# Side-chain replacements at a nanobody interface with a Sulfurimonas Hpt domain

A glutamate projects from a helix of the target, placing a negative charge near a stretch of leucines, isoleucines and small polar residues. The target is a Sulfurimonas protein containing a histidine phosphotransfer (Hpt) domain, and the binder is a 124-residue nanobody. All structures and binding effects described here are computed, and would need to be confirmed by experiment.

Target sequence: MPILTPDYSTINHEEMASAIGLKIKHIPILINSFLNETPPILIVLEEGIKDRNYSNIKAHAHAIKGSAGNLRFDEIYEMSKELEFAGSDAKEDFEYEAYLQAIKDAIATISAV

Starting nanobody: EVQLVESGGGLVQPGGSLRLSCAASGFTSSIFLMGWFRQAPGQEREFVALIVIRTGMTDYSDSAKGRFTISRDNAKNTVYLQMNSLKPEDTGVYFCAAIARDLRNPDGPPERYWGQGTQVTVSS

The two are predicted to dock like this:
């Protein structure tokens, strides 16, 4: 799976609500919850990548994957899944730093509401 | 098999209190959100409260705000609805809802699930 560069700055809240089966009024709460919970996870994930702590990489990539999947941020989900698998297999030649940066960049396109 | 089991409904006088519980089972460990809806006879099911399980962020309907509190016990996969200052217009069947993944299909998208409901009657 290649590194992806999604742009979520134009999320249609009605379409997102429909995709996850909720009312449009709930979407801002869910987006803000995602944006509040992901920075601490990314900090620990980055430390794991610097130290090649594969257990840490697997666990924190898994957390980002789950949160992104709940809101159908599919590109974040897929990149986090690849990062989780790489950590699970203790792959030494995987592009950990590039995937982390791509996930950060993707999250940065999501507007707080 | 996935289950949402409500409890704690009953008959109370106006101004009284009730605490509803909803226990969830059969889902992956990462339930996305849970909430409460209610339905009076002849009416549509209406939103009451929700909580995002991982973060604890909440939202309430206008009629619930200030009187009802949703809370969670993640160790028990259970949410509660504390209902204070109950009014006759709060009468109805209260349904627990969850957005979650079935443990038997953990890679699928999360889906909405409903409990069977618990009756709340506020009457003198």
């Amino acid at each position: 799976m290649p590194i992806l560069t999604p742009d979520y700055s134009t999320i249609n809240h009605e379409e997102m609500a429909s995709a996850i089966g909720l009312k449009i009024k709930h979407i801002p709460i869910l987006i803000n919850s995602f944006l509040n919970e992901t920075p601490p996870i990314l900090i620990v994930l980055e430390e794991g990548i610097k130290d090649r702590n594969y257990s840490n990489i697997k666990a924190h990539a898994h957390a980002i994957k789950g949160s992104a999947g709940n809101l159908r941020f599919d590109e974040i989900y897929e990149m986090s899944k690849e990062l989780e698998f790489a950590g699970s297999d203790a792959k030494e030649d995987f592009e950990y730093e590039a995937y982390l940066q791509a996930i950060k960049d993707a999250i940065a396109t999501i507007s707080a509401v | 098999e996935v289950q949402l089991v409500e409890s704690g409904g009953g008959l109370v006088q106006p101004g009284g209190s009730l605490r509803l519980s909803c226990a969830a089972s059969g889902f992956t460990s990462s339930i996305f959100l849970m909430g409460w809806f209610r339905q009076a006879p002849g009416q549509e099911r209406e939103f009451v409260a929700l909580i995002v399980i991982r973060t604890g962020m909440t939202d309430y309907s206008d009629s619930a705000k200030g009187r009802f509190t949703i809370s969670r016990d993640n160790a028990k996969n259970t949410v509660y609805l504390q209902m204070n200052s109950l009014k006759p217009e709060d009468t109805g069947v209260y349904f627990c809802a969850a957005i979650a993944r079935d443990l038997r299909n953990p890679d699928g998208p999360p889906e909405r699930y409903w409990g069977q409901g618990t009756q709340v009657t506020v009457s003198s």

Residues are numbered sequentially along each chain, not by an antibody scheme. Each mutant is made from and compared with the template, meaning the best design so far.

## The CDR2 and CDR3 surfaces

The L50->V mutant is predicted to bind worse than the starting design and is set aside. In CDR2, L50 rests against target H26, whereas with valine no reliable binding geometry emerges. Valine is also hydrophobic but is shorter, so it may fail to reach the histidine ring.

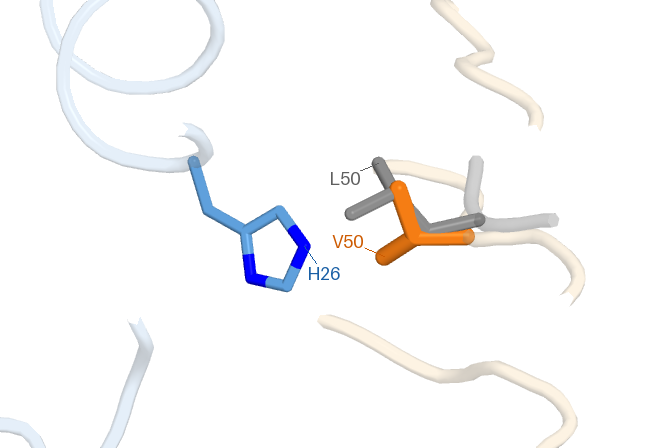
L50->V beside target H26, with the old side chain in gray, the new one in orange and the target in blue. These views use one predicted model apiece and draw its polar contacts as dashes; the discussion ignores those that don't recur across predictions.

Replacing P106->I in CDR3 is predicted to boost binding, and this mutant becomes the template. The proline has no stable partner, but isoleucine lies against target G69 and Y77, and its backbone hydrogen-bonds to target R72. A branched hydrocarbon on a freer backbone plausibly suits this glycine and aromatic ring. Elsewhere, binder F32 picks up target I20. Binder R101 moves its hydrogen bond from target N70 to the backbone of target A19, and comes near the similarly charged target R72.

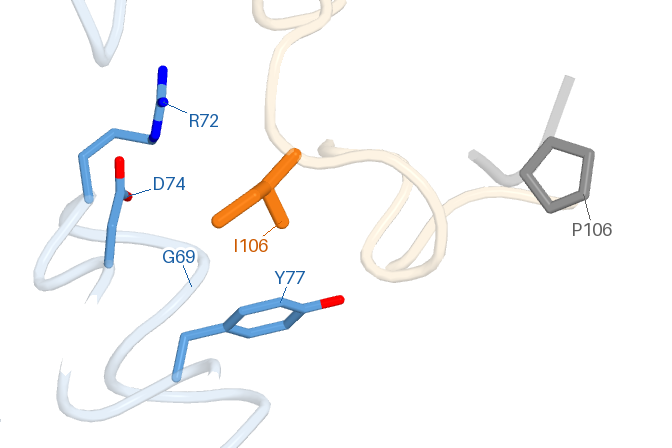
P106->I with target G69, R72, D74 and Y77, the old binder superimposed on the new pose.

With I106->M and R112->N together, computed binding goes down sharply, and neither is kept. In the template, I106 touches target G69, R72 and Y77, while R112, also in CDR3, hydrogen-bonds to the backbone of target G21. The mutant cannot be placed with confidence. Methionine is more flexible than isoleucine and asparagine is much shorter than arginine, so either could be responsible.

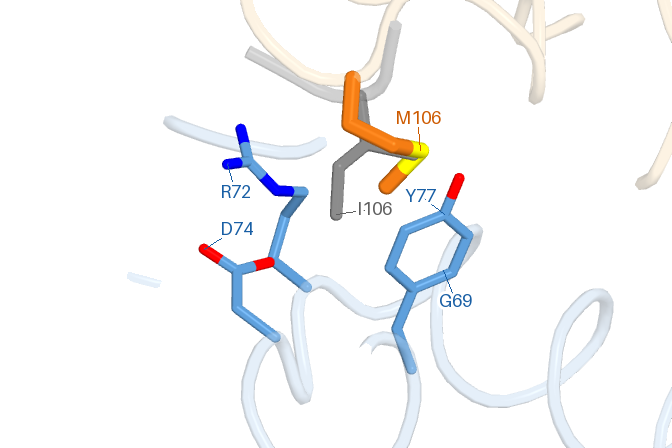
I106->M near target G69, R72, D74 and Y77.

The CDR2 replacement R54->E is computed to be strongly unfavorable, so the template stands. R54 lies along target E37, forms a salt bridge with it and hydrogen-bonds to target S67. Glutamate leaves the complex without a well-defined arrangement, probably because one carboxylate would now face another.

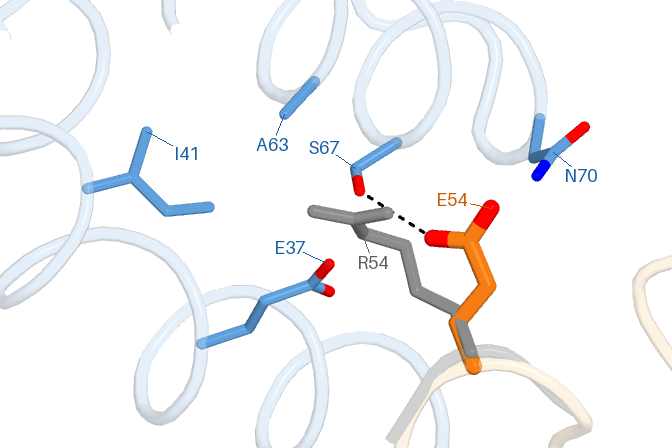
R54->E among target E37, I41, A63, S67 and N70.

P110->F in CDR3 is predicted to be helpful and is carried forward. Proline contacts target A19 and I20, and phenylalanine keeps these while extending to target N70 and R72. The larger ring appears to cover more of the surface. The loop also adjusts: binder I99 meets target I20, and binder R101 shifts its hydrogen bond from the backbone of target A19 to that of G69. Binder I106 gives up its contact with target G69 and its hydrogen bond to target R72.

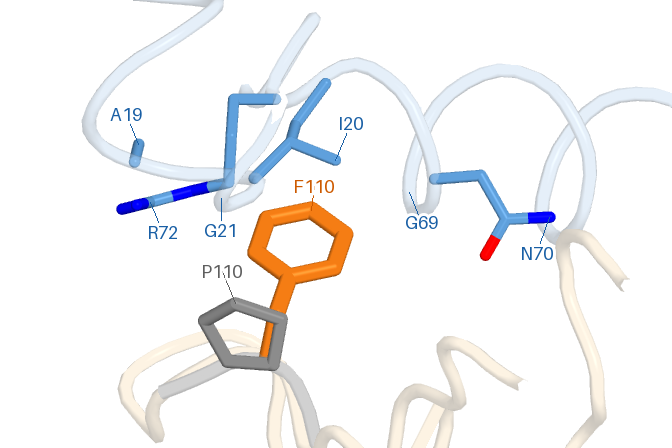
P110->F with target A19, I20, G21, G69, N70 and R72.

## CDR1 and the loops on either side

Computed binding goes down steeply with F32->P, which is discarded. This CDR1 phenylalanine sits among target I20, L30, N70 and L71, a largely hydrophobic patch. The proline mutant finds no dependable placement. Proline probably cannot fill the space left by the aromatic ring, and it may also distort the loop.

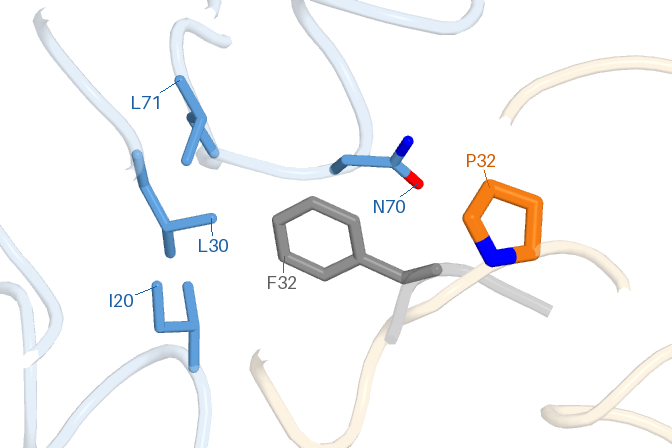
F32->P facing target I20, L30, N70 and L71.

At the same position, F32->H is predicted to bind far worse, and phenylalanine stays. The contacts with target I20, L30, N70 and L71 again give way to an uncertain complex. Histidine retains a flat ring but is smaller and more polar, which suggests that the patch needs nonpolar bulk as well as shape.

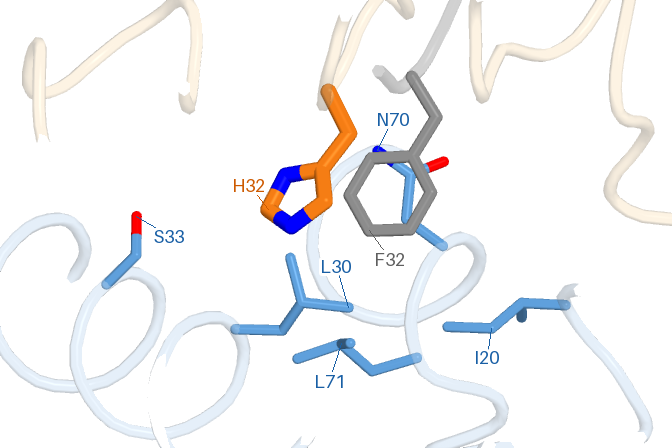
F32->H facing target I20, L30, S33, N70 and L71.

The pair L50->S and L103->N is predicted to diminish binding greatly and is dropped. L50 covers target H26, while L103 in CDR3 lies over target G66 and G69 and makes a backbone hydrogen bond to target Y77. Both hydrophobic side chains become polar, and no convincing bound state results. The earlier valine mutant makes position 50 a suspect, but the two effects cannot be separated.

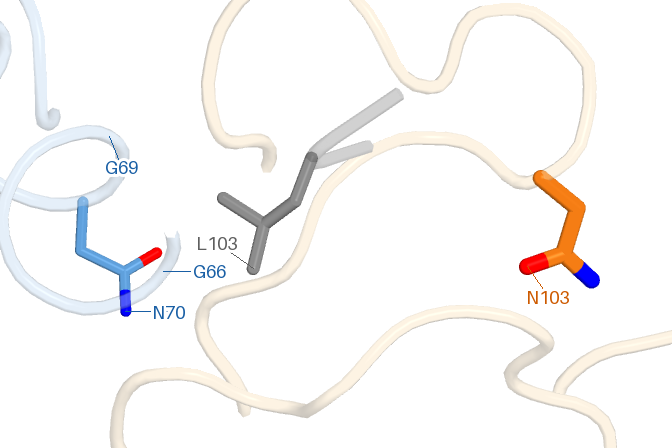
L103->N with target G66, G69 and N70, the mutant superimposed on the earlier design's pose.

R54->H is predicted to be very harmful, leaving the template unchanged. Arginine engages target E37 and S67, whereas the histidine mutant has no reliable orientation on the target. Histidine is shorter and mostly uncharged at neutral pH. Taken with the glutamate result, this suggests that avoiding repulsion is not enough, and that the position needs a long, positive side chain.

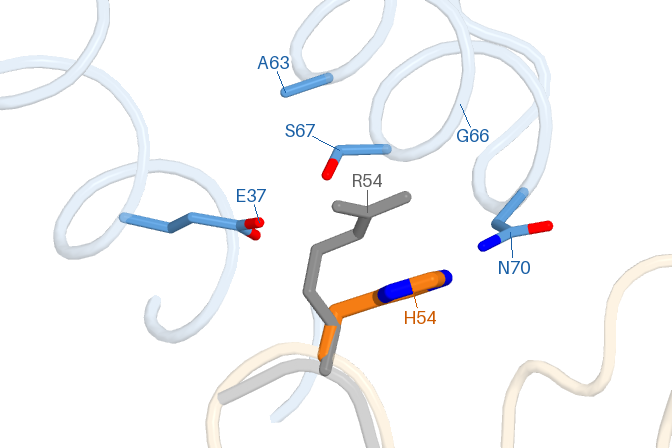
R54->H among target E37, A63, G66, S67 and N70.

Combining V52->K with F110->D is computed to be highly unfavorable, and both are rejected. V52 in CDR2 only grazes target L30 and S33, while F110 spreads over target A19, I20, N70 and R72. The mutant's contacts cannot be assigned with confidence. Lysine may be too large and charged for its surroundings, or aspartate may be poorly suited to the nonpolar surface under F110.

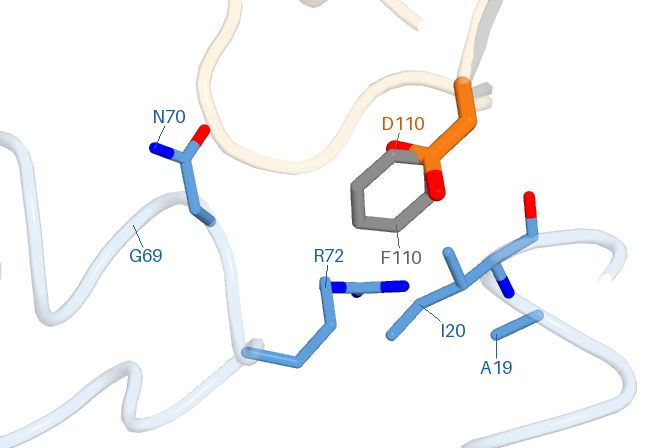
F110->D with target A19, I20, G69, N70 and R72, the mutant superimposed on the earlier design's pose.

## CDR3 between target G21 and Y77

Computed binding goes up with G108->A, which joins the template. Neither residue touches the target consistently. Nearby, binder I106 regains target G69 and binder F110 loses target R72. These contacts do not clearly explain the gain, although alanine may help by restricting the loop's flexibility.

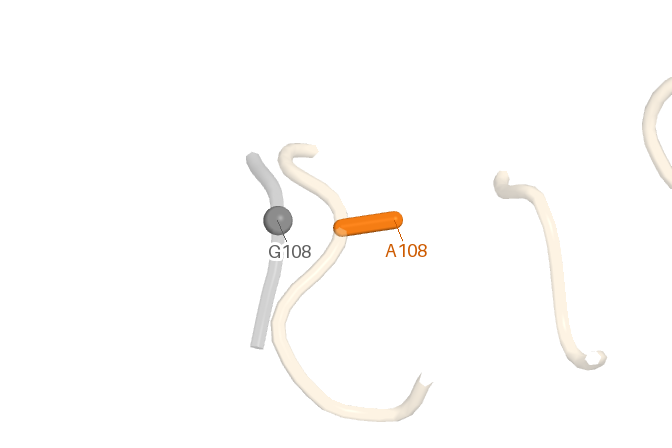
G108->A, with no target residue close enough to be drawn.

R104->S is predicted to be harmless, but it brings no clear gain and is not adopted. Arginine and serine both merely brush target Y77, so the long side chain seems dispensable. A salt bridge appears between binder D107 and target R72 without appreciably changing computed binding.

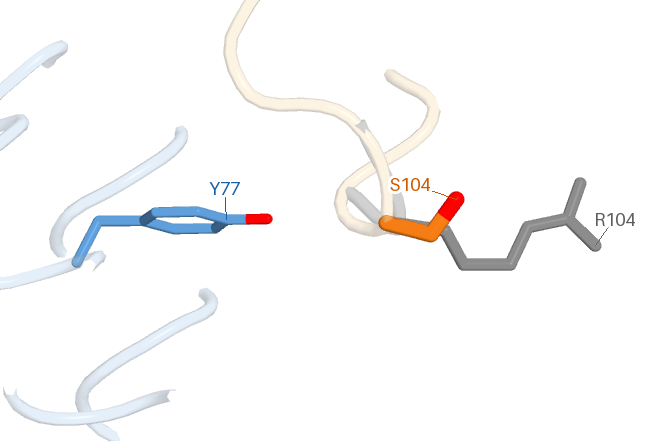
R104->S beside target Y77.

The R112->K mutant is predicted to bind about as well as the template, which keeps its arginine. Here R112 rests against target G21, while lysine hydrogen-bonds to that residue's backbone. Binder I106 also loses touch with target G69. Either long, positive side chain appears to serve at position 112.

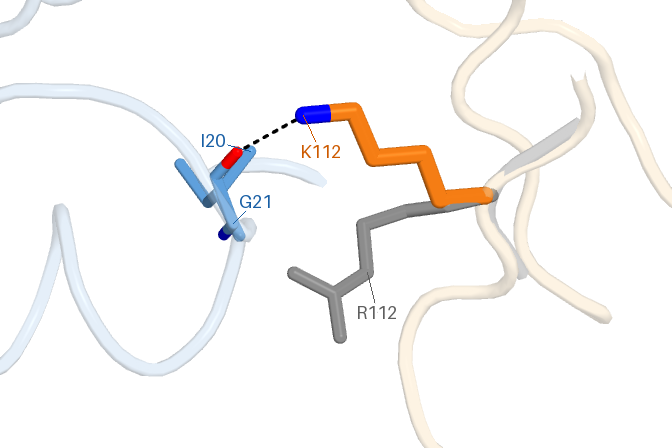
R112->K beside target I20 and G21.

Together, L103->T and R104->S are computed to be favorable, and both enter the template. Threonine keeps the leucine's contact with target G66 and its backbone hydrogen bond to target Y77, but no longer covers target G69. Position 104 goes from brushing Y77 to forming its own backbone hydrogen bond with it. Binder R101 bonds to target N70 again and is no longer close to target R72, which now meets binder I106 and pairs with binder D107. Binder F32 loses target L71.

Because R104->S alone makes little difference, the predicted gain seems to require L103->T, either by itself or in combination. A smaller side chain may let the loop settle against the glycine-bearing target helix.

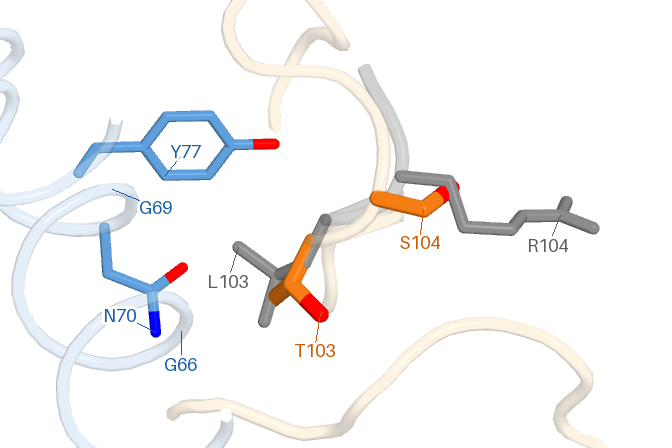
L103->T and R104->S with target G66, G69, N70 and Y77.

## The hydrophobic patch and the helix around target S33

A mutant carrying F32->W and I99->Y is predicted to bind much worse and is not retained. Tryptophan keeps the phenylalanine's contacts with target I20, L30 and N70, and adds target L71. In CDR3, I99 touches target I20 and L22, but tyrosine holds only L22. Binder L33 loses target L22, binder F110 loses target A19, and binder F47 gains target K25. Binder R101 gives up its hydrogen bond to target N70 and again approaches target R72. The larger rings may crowd the patch and displace their neighbors, though neither can be blamed individually.

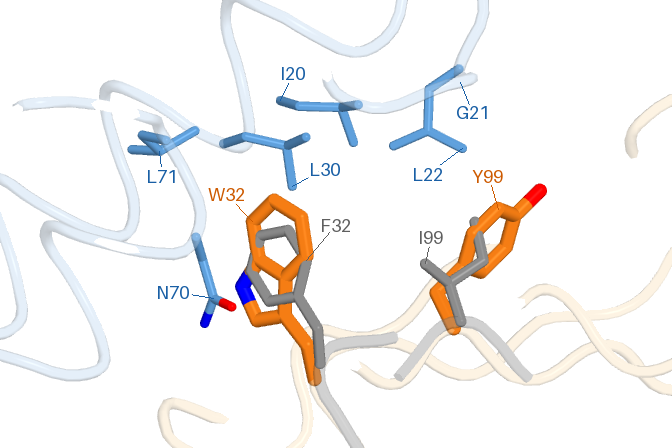
F32->W and I99->Y with target I20, G21, L22, L30, N70 and L71.

In CDR2, M57->D with T58->A is predicted to boost binding, and the pair is kept. Methionine lies across target I29, N32 and S33, whereas aspartate concentrates on S33 and hydrogen-bonds to it. Position 58 only skims target I29 before and after, and binder R101 now also rests against target N70. A carboxylate is a good partner for a serine hydroxyl, which may explain the gain, but a contribution from alanine cannot be excluded.

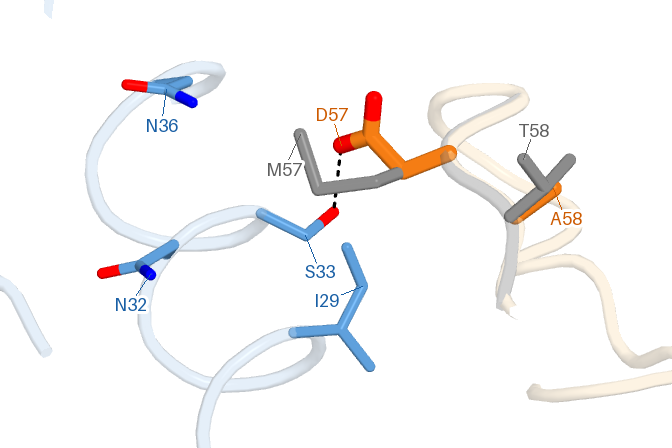
M57->D and T58->A with target I29, N32, S33 and N36.

## The whole interface

The best design overall carries M57->D, T58->A, L103->T, R104->S, P106->I, G108->A and P110->F. It is predicted to bind far better than the starting nanobody, and its interface is modelled with confidence.

Final nanobody: EVQLVESGGGLVQPGGSLRLSCAASGFTSSIFLMGWFRQAPGQEREFVALIVIRTGDADYSDSAKGRFTISRDNAKNTVYLQMNSLKPEDTGVYFCAAIARDTSNIDAPFERYWGQGTQVTVSS

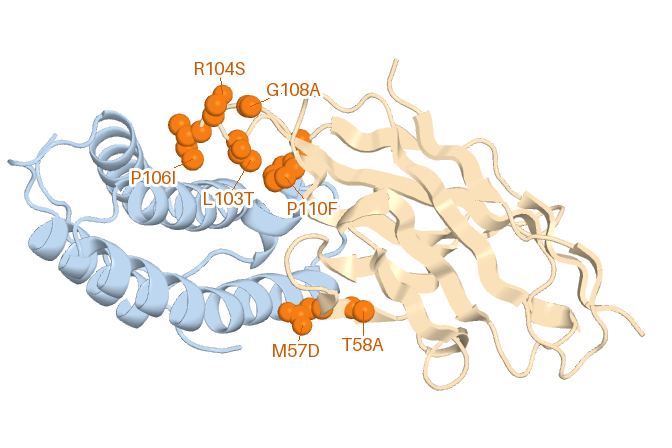
The final complex, with the target in pale blue, the binder in pale orange and the side chains that differ from the start as orange spheres.

The predictions favor a closely fitted hydrophobic center, with binder F32, L33 and I99 covering target I20, L22 and L30. In CDR2, they favor leucine at 50 against target H26 and arginine at 54 opposite target E37. Target S33 takes hydrogen bonds with binder T55 and D57, the latter tested only alongside A58.

In CDR3, computed binding benefits from isoleucine at 106 over target G69 and Y77, phenylalanine at 110 over target A19 and I20, and alanine in place of glycine at 108. Threonine at 103 and serine at 104 are favored as a pair, with their backbones bonding to target Y77. Position 112 accepts arginine or lysine near target G21.

The predictions argue against shortening binder L50, removing the positive charge at 54, or placing proline or histidine at 32. On the less direct evidence of paired replacements, they also discourage enlarging 32 and 99 together, introducing lysine at 52 with aspartate at 110, and combining methionine at 106 with asparagine at 112.